Tuning a nanobody against a PadR family regulator

A tryptophan on one helix marked the binding site on this PadR family transcriptional regulator from Bacillota, lying among aliphatic side chains, with charged residues elsewhere in the site.

Target sequence: MDGHDARKPNAPCVQGRMAKFMEPCLLLLLRGQRSHGYELMERLGDLGFEGTSSDMATLYRTLRQLEDDGMVLSEWEEGSQGPKKRVYELTEDGLILLENWALVIKENRDRLARFLVKYEQ

Starting nanobody: DVQLVESGGGLVHPGGSLRLSCAASGRNLRLFVMGWFRQAPGKDREFVAAIIGSRGRTYYADSVQGRFTISRDNDKNSVYLQMNSLKPEDTAVYYCAASLTSEGYDDAEEYVYWGRGTQVTVSS

Predicted starting complex, target first:
Amino acid sequence: MDGHDARKPNAPCVQGRMAKFMEPCLLLLLRGQRSHGYELMERLGDLGFEGTSSDMATLYRTLRQLEDDGMVLSEWEEGSQGPKKRVYELTEDGLILLENWALVIKENRDRLARFLVKYEQ
Amino acid sequence: DVQLVESGGGLVHPGGSLRLSCAASGRNLRLFVMGWFRQAPGKDREFVAAIIGSRGRTYYADSVQGRFTISRDNDKNSVYLQMNSLKPEDTAVYYCAASLTSEGYDDAEEYVYWGRGTQVTVSS
């Protein structure tokens, strides 16, 4: 018997979709603060970002996609000593996207909390 | 609560056209990735089309490229799928879905909201 249903992303037994939270975490870290990619990688570790890819290639691919979609802007930092570094910042649409992520994450948290209440009865 | 409601399905002859609509309620979905998926009897659900972000970049499955067009109307909180040159192979239940991430726009598991589907039947 097929034990999975691809149409049920909200099934009570979620299989670790939480581990793909690099995008919302990057949006959160860029809220109100411009950052370089290497700084973002370090700060992701502080948020407990372990269950997803943590290599720099994945981070820069995610940032590039966000920039292509208009959620993030980047520019080369002027006047810096040594190699030029890209600085990233959140756009107004990026902030709205972050707010949408927060609402979806709250919905999932509430669903999981209802599961645990029932389990612990 | 976000709800997605598909409409516009029906029976059409080969070579015909249909326009599917997906009306969203409960939240403005302007910045969501909106996708169409379909599932024929006895087959896996498959990606059809997606429209991404505020810039409206579109993607299509190879099997529908050039025949189907996805579009969105942010004022009506709606997305559409114009289906031209329909073939019997296009017969399926069509689902509208929404995701927050453009990575994996063709992966049903990345979509967080789903409609109930609308039947499209292409036959003589």

All structures and effects on binding were computed from models of the interface, not measured. Numbering ran sequentially along each chain and followed no antibody scheme.

In the starting model, the binder's L100 rested against that tryptophan, W101, while CDR1 and CDR2 reached other parts of the site. Each variant was built on and compared with the best design so far, called the incumbent.

The CDR1 mutation L31->I underperformed the starting design in silico by a wide margin. Leucine had nestled against the target's M71, D93 and I96, whereas the variant could not be placed reliably. Isoleucine has the same volume but branches nearer the backbone, so shape probably mattered.

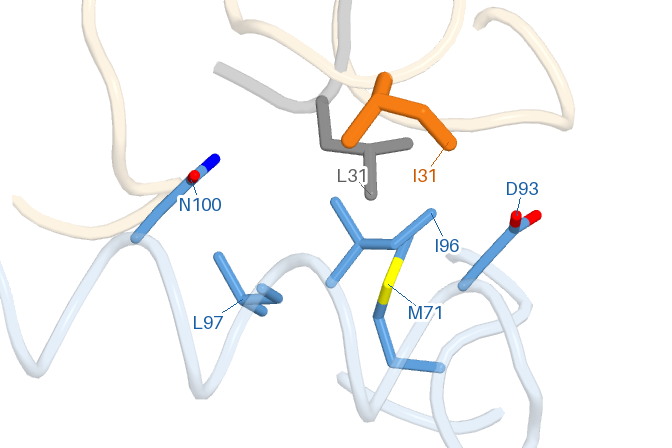
L31->I, with the old side chain gray, the new one orange, and target residues including M71, D93 and I96 blue. The close-ups each come from a single predicted structure, whose polar contacts are dashed; the text follows the consensus of the predictions, so the two can differ.

In CDR3, S102->T was expected to reduce affinity. Serine had hydrogen-bonded to the target's Q65; threonine instead bonded to E23 and touched L97. The binder shifted and its CDR1 contacts rearranged, with L31 leaving the target's D93 and I96, perhaps the price of accommodating an extra methyl group.

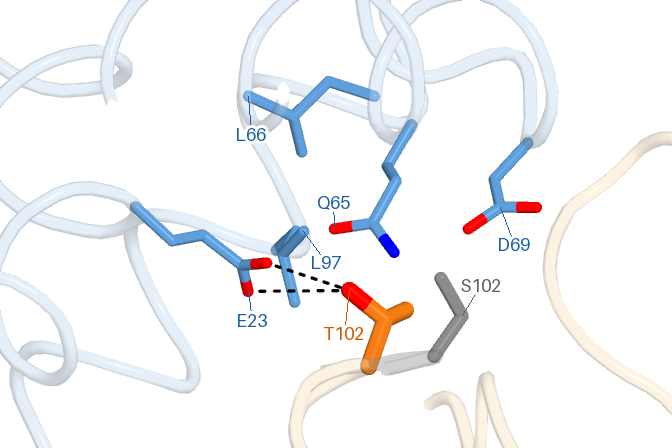
S102->T near the target's E23, Q65 and L97.

Next door, T101->G performed on a par with the incumbent in silico and was not kept. Threonine's hydrogen bond to the target's E23 gave way to glancing contact, while the binder's R57 gained a salt bridge to D69. The bond was apparently dispensable or compensated.

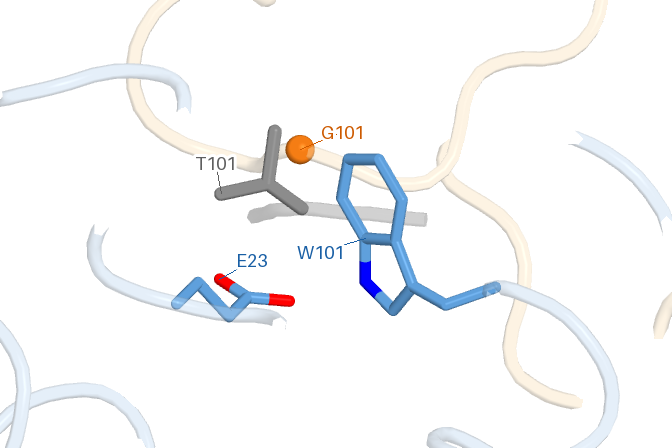
T101->G beside the target's E23 and W101.

With L100->P in CDR3, predicted affinity fell sharply. Leucine had covered the target's N100, W101 and V104, and no dependable binding mode emerged for the variant. Proline has less reach and restricts the backbone, either of which could have spoiled the fit.

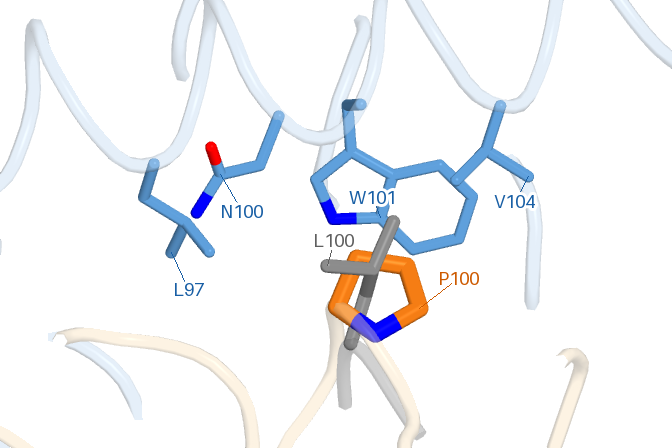
L100->P facing the target's N100, W101 and V104.

The L31->F variant greatly underperformed in silico. Leucine's packing against the target's M71, D93 and I96 gave way to an uncertain pose. Phenylalanine is also hydrophobic, so that property alone seemed insufficient here.

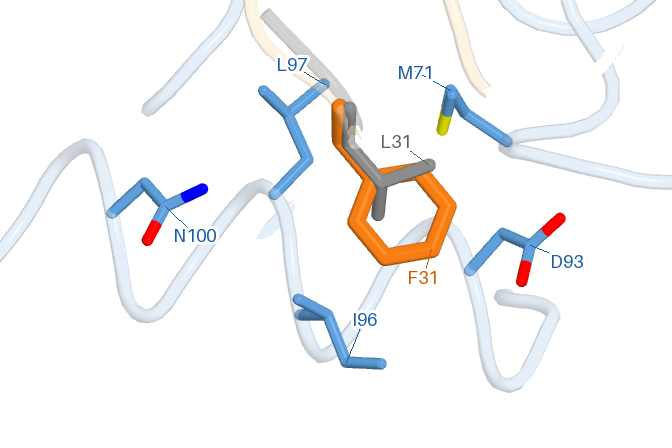
L31->F with the target's M71, D93 and I96.

Together, the CDR1 mutations R27->I and R30->G were expected to reduce affinity severely. R27 had leaned on the target's L103, and R30 had formed a salt bridge with D93. The variant found no convincing placement, and the effects of the two mutations could not be separated.

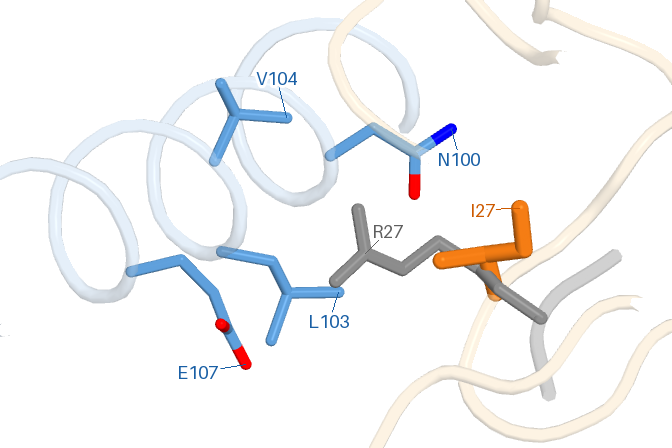
R27->I near the target's L103, V104 and E107.

L100->Y also fell far short of the incumbent in silico. No trustworthy pose remained, suggesting that a bulky ring with a polar tip fitted poorly where leucine had met the target's W101 and V104.

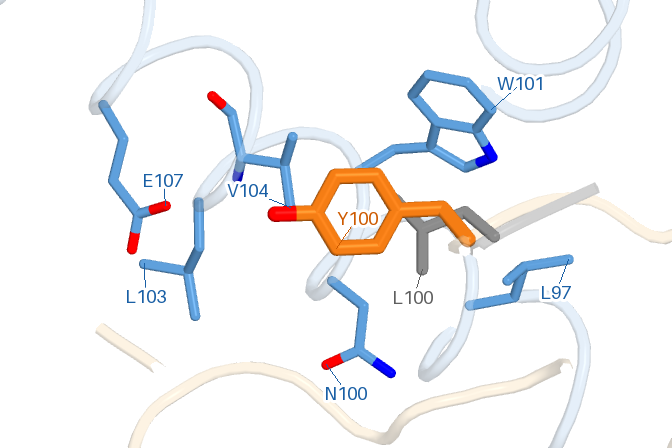
L100->Y laid onto the earlier design's pose, by the target's N100, W101 and V104.

The CDR1 mutation F32->Y outperformed the starting design in silico and gave a new incumbent. Phenylalanine had rested on the target's N100; tyrosine lay against L66, D69, M71 and L97 and hydrogen-bonded to D69, a natural partner for a hydroxyl. As the pose shifted, the binder's S54 and R57 also engaged D69, while its L31 lost the target's D93 and I96. The benefit may have come from this whole rearrangement.

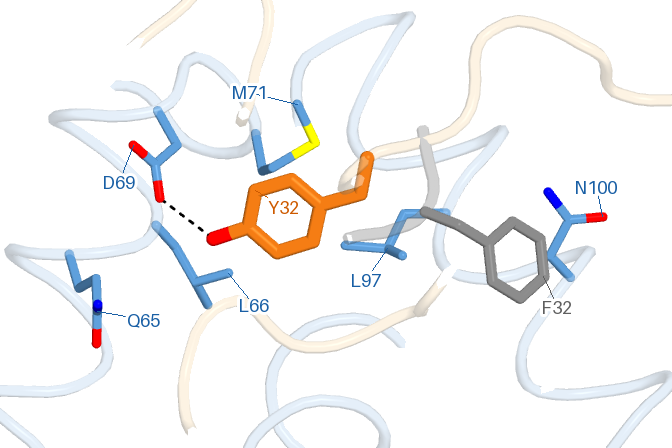
F32->Y among the target's L66, D69, M71, L97 and N100.

On that background, S102->N with Y113->T, both in CDR3, heavily underperformed in silico. Serine had bonded to the target's Q65, and Y113 had by then only grazed N100 and V104. The variant's placement was unreliable, and either mutation could have been responsible.

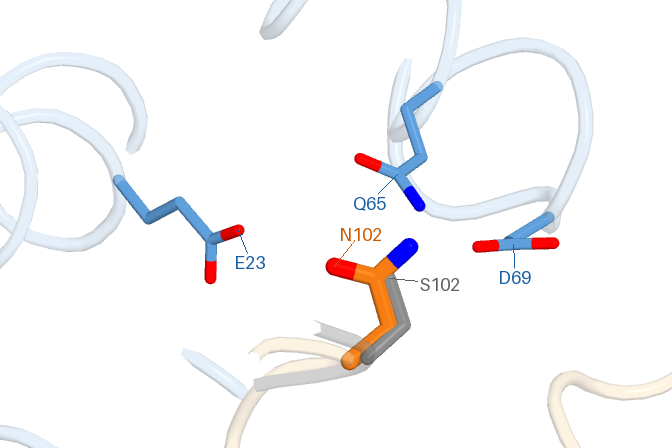
S102->N laid onto the earlier design's pose, near the target's E23, Q65 and D69.

In CDR2, I52->K was expected to enhance affinity and was carried forward. Isoleucine had scarcely reached the target's D69, whereas the longer, positively charged lysine formed a salt bridge with it, a plausible source of the gain. The pose moved again: the binder's R27 paired with the target's E107 and L31 settled against M71 and D93, although Y32 let go of D69 and M71.

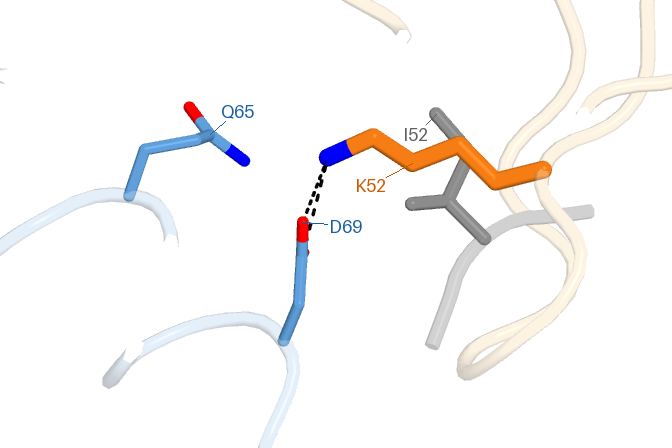
I52->K beside the target's Q65 and D69.

A variant combining S54->G in CDR2 with E103->D in CDR3 outperformed the incumbent in silico and replaced it. Glycine gave up serine's hydrogen bond to the backbone of the target's D69. Glutamate had only brushed Q65 in the incumbent, but the shorter aspartate packed against it and formed a salt bridge with R61. The binder's Y32 and S102 also gained hydrogen bonds to the target's N100 and E23, respectively. Neither mutation was tested alone, so the credit belonged to the pair.

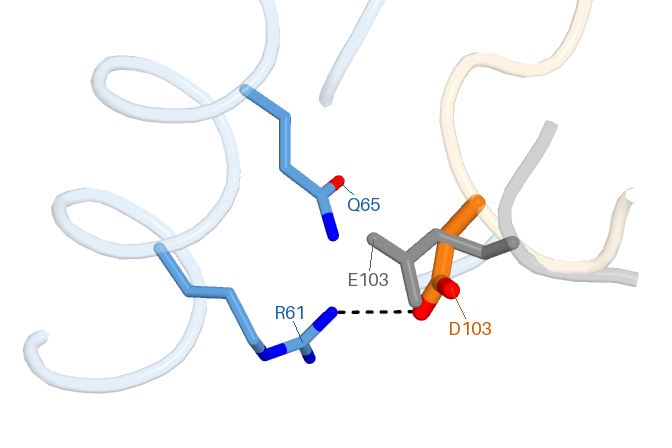
E103->D with the target's R61 and Q65.

A steep loss of affinity was predicted for R57->L in CDR2 together with L100->F. Arginine had paired with the target's D68, and L100 had covered N100, W101 and V104. The variant had no credible pose, which could have reflected the lost charge, the added ring or both.

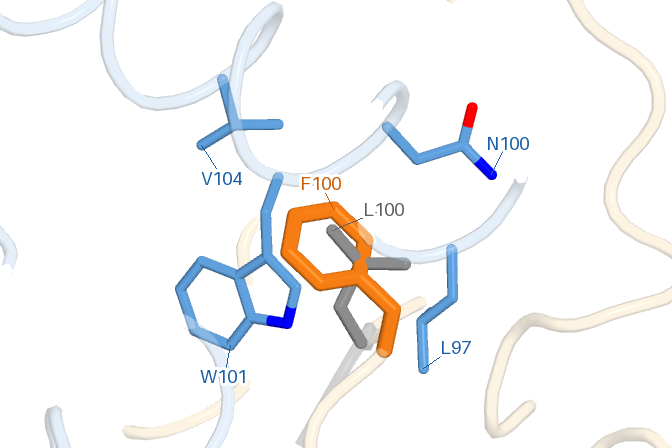
L100->F facing the target's N100, W101 and V104.

The single mutation R30->V underperformed in silico. Arginine's salt bridge to the target's D93 disappeared, and the short, neutral valine made no lasting contact, which suggested that this charge pair contributed.

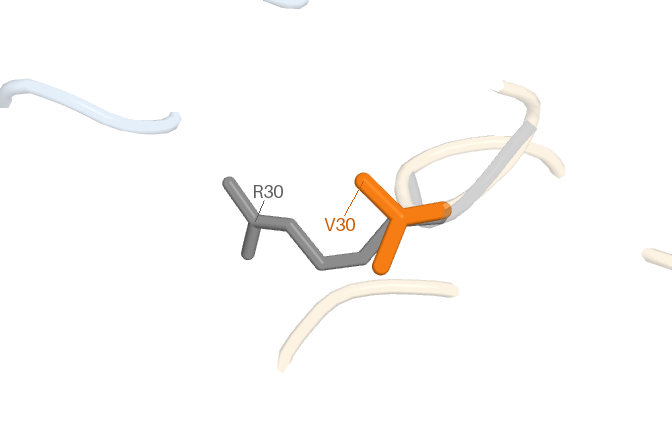
R30->V, with the old binder laid onto the new pose and no target residue close enough to draw.

D106->S in CDR3 left predicted affinity about the same and was not adopted. Neither side chain made steady contact with the target.

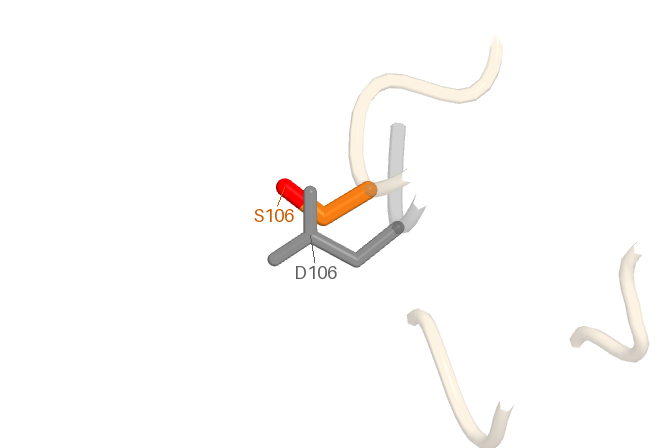
D106->S, with no target residue near enough to show.

In CDR2, G56->D roughly matched the incumbent in silico and was also set aside. Neither residue engaged the target consistently, and the binder's Y32 lost its hydrogen bond to the target's N100 at no evident cost.

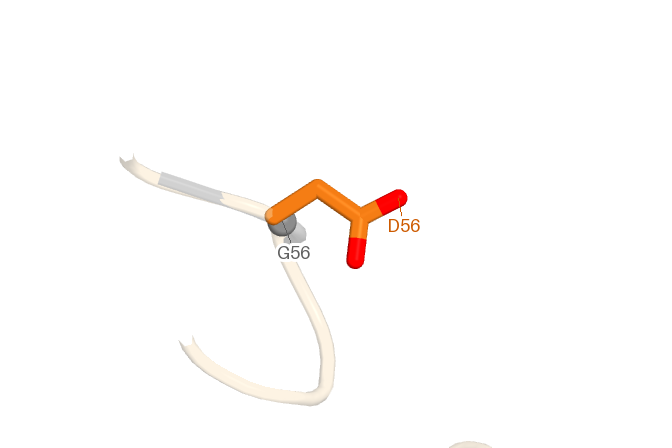
G56->D, with no target residue within drawing range.

L31->Y was expected to reduce affinity markedly. Leucine had contacted the target's M71, D93, I96 and L97. Tyrosine kept all but L97 and hydrogen-bonded to D93, but the binder's R30 lost its salt bridge to that same aspartate. The new bond apparently could not make up for losing both leucine's fit and the charge pair.

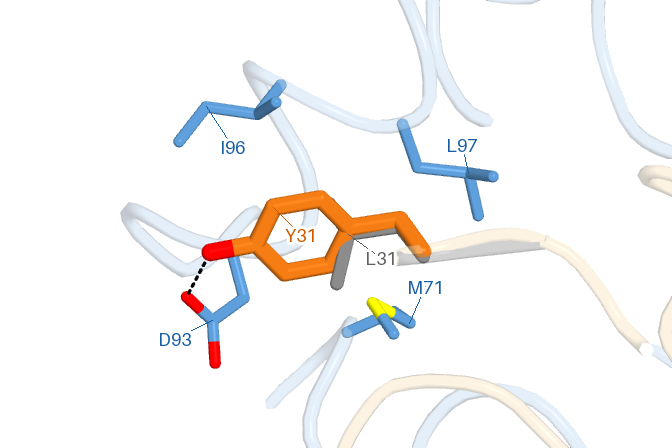
L31->Y by the target's M71, D93, I96 and L97, with the old binder laid onto the new pose.

The best design overall carried F32->Y, I52->K, S54->G and E103->D. It far outperformed the starting nanobody in silico, and its interface was predicted with moderate confidence.

Final nanobody: DVQLVESGGGLVHPGGSLRLSCAASGRNLRLYVMGWFRQAPGKDREFVAAIKGGRGRTYYADSVQGRFTISRDNDKNSVYLQMNSLKPEDTAVYYCAASLTSDGYDDAEEYVYWGRGTQVTVSS

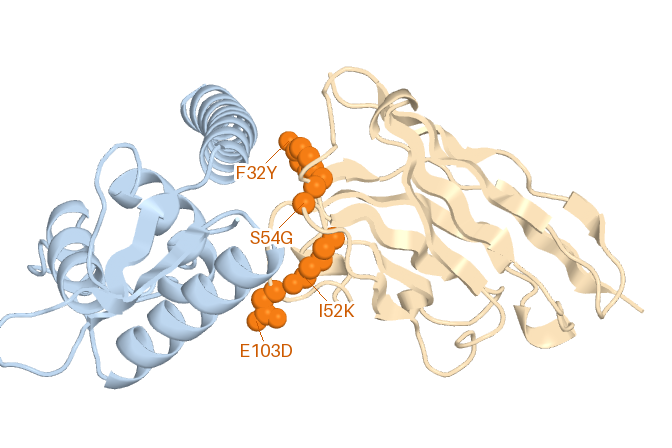
The final complex, with the target pale blue, the binder pale orange and side chains that differ from the start as orange spheres.

Taken together, the predictions favored two binder leucines: L31 against the target's M71, I96 and L97, and L100 against its N100, W101 and V104. Around them, the preferred design offered complementary charges. Its basic R27, R30, K52 and R57 met the target's E107, D93, D69 and D68, respectively, while its acidic D103 and E110 met R61 and K20. Of these charged residues, only R30 and K52 were supported by single mutations. Tyrosine was favored at binder position 32 and a small serine at 102, while positions 56, 101 and 106 tolerated the changes tried.

The predictions argued against isoleucine or aromatic rings at binder position 31, proline or aromatic rings at 100, a larger side chain at 102, and removing the positive charges that faced the target's acidic residues.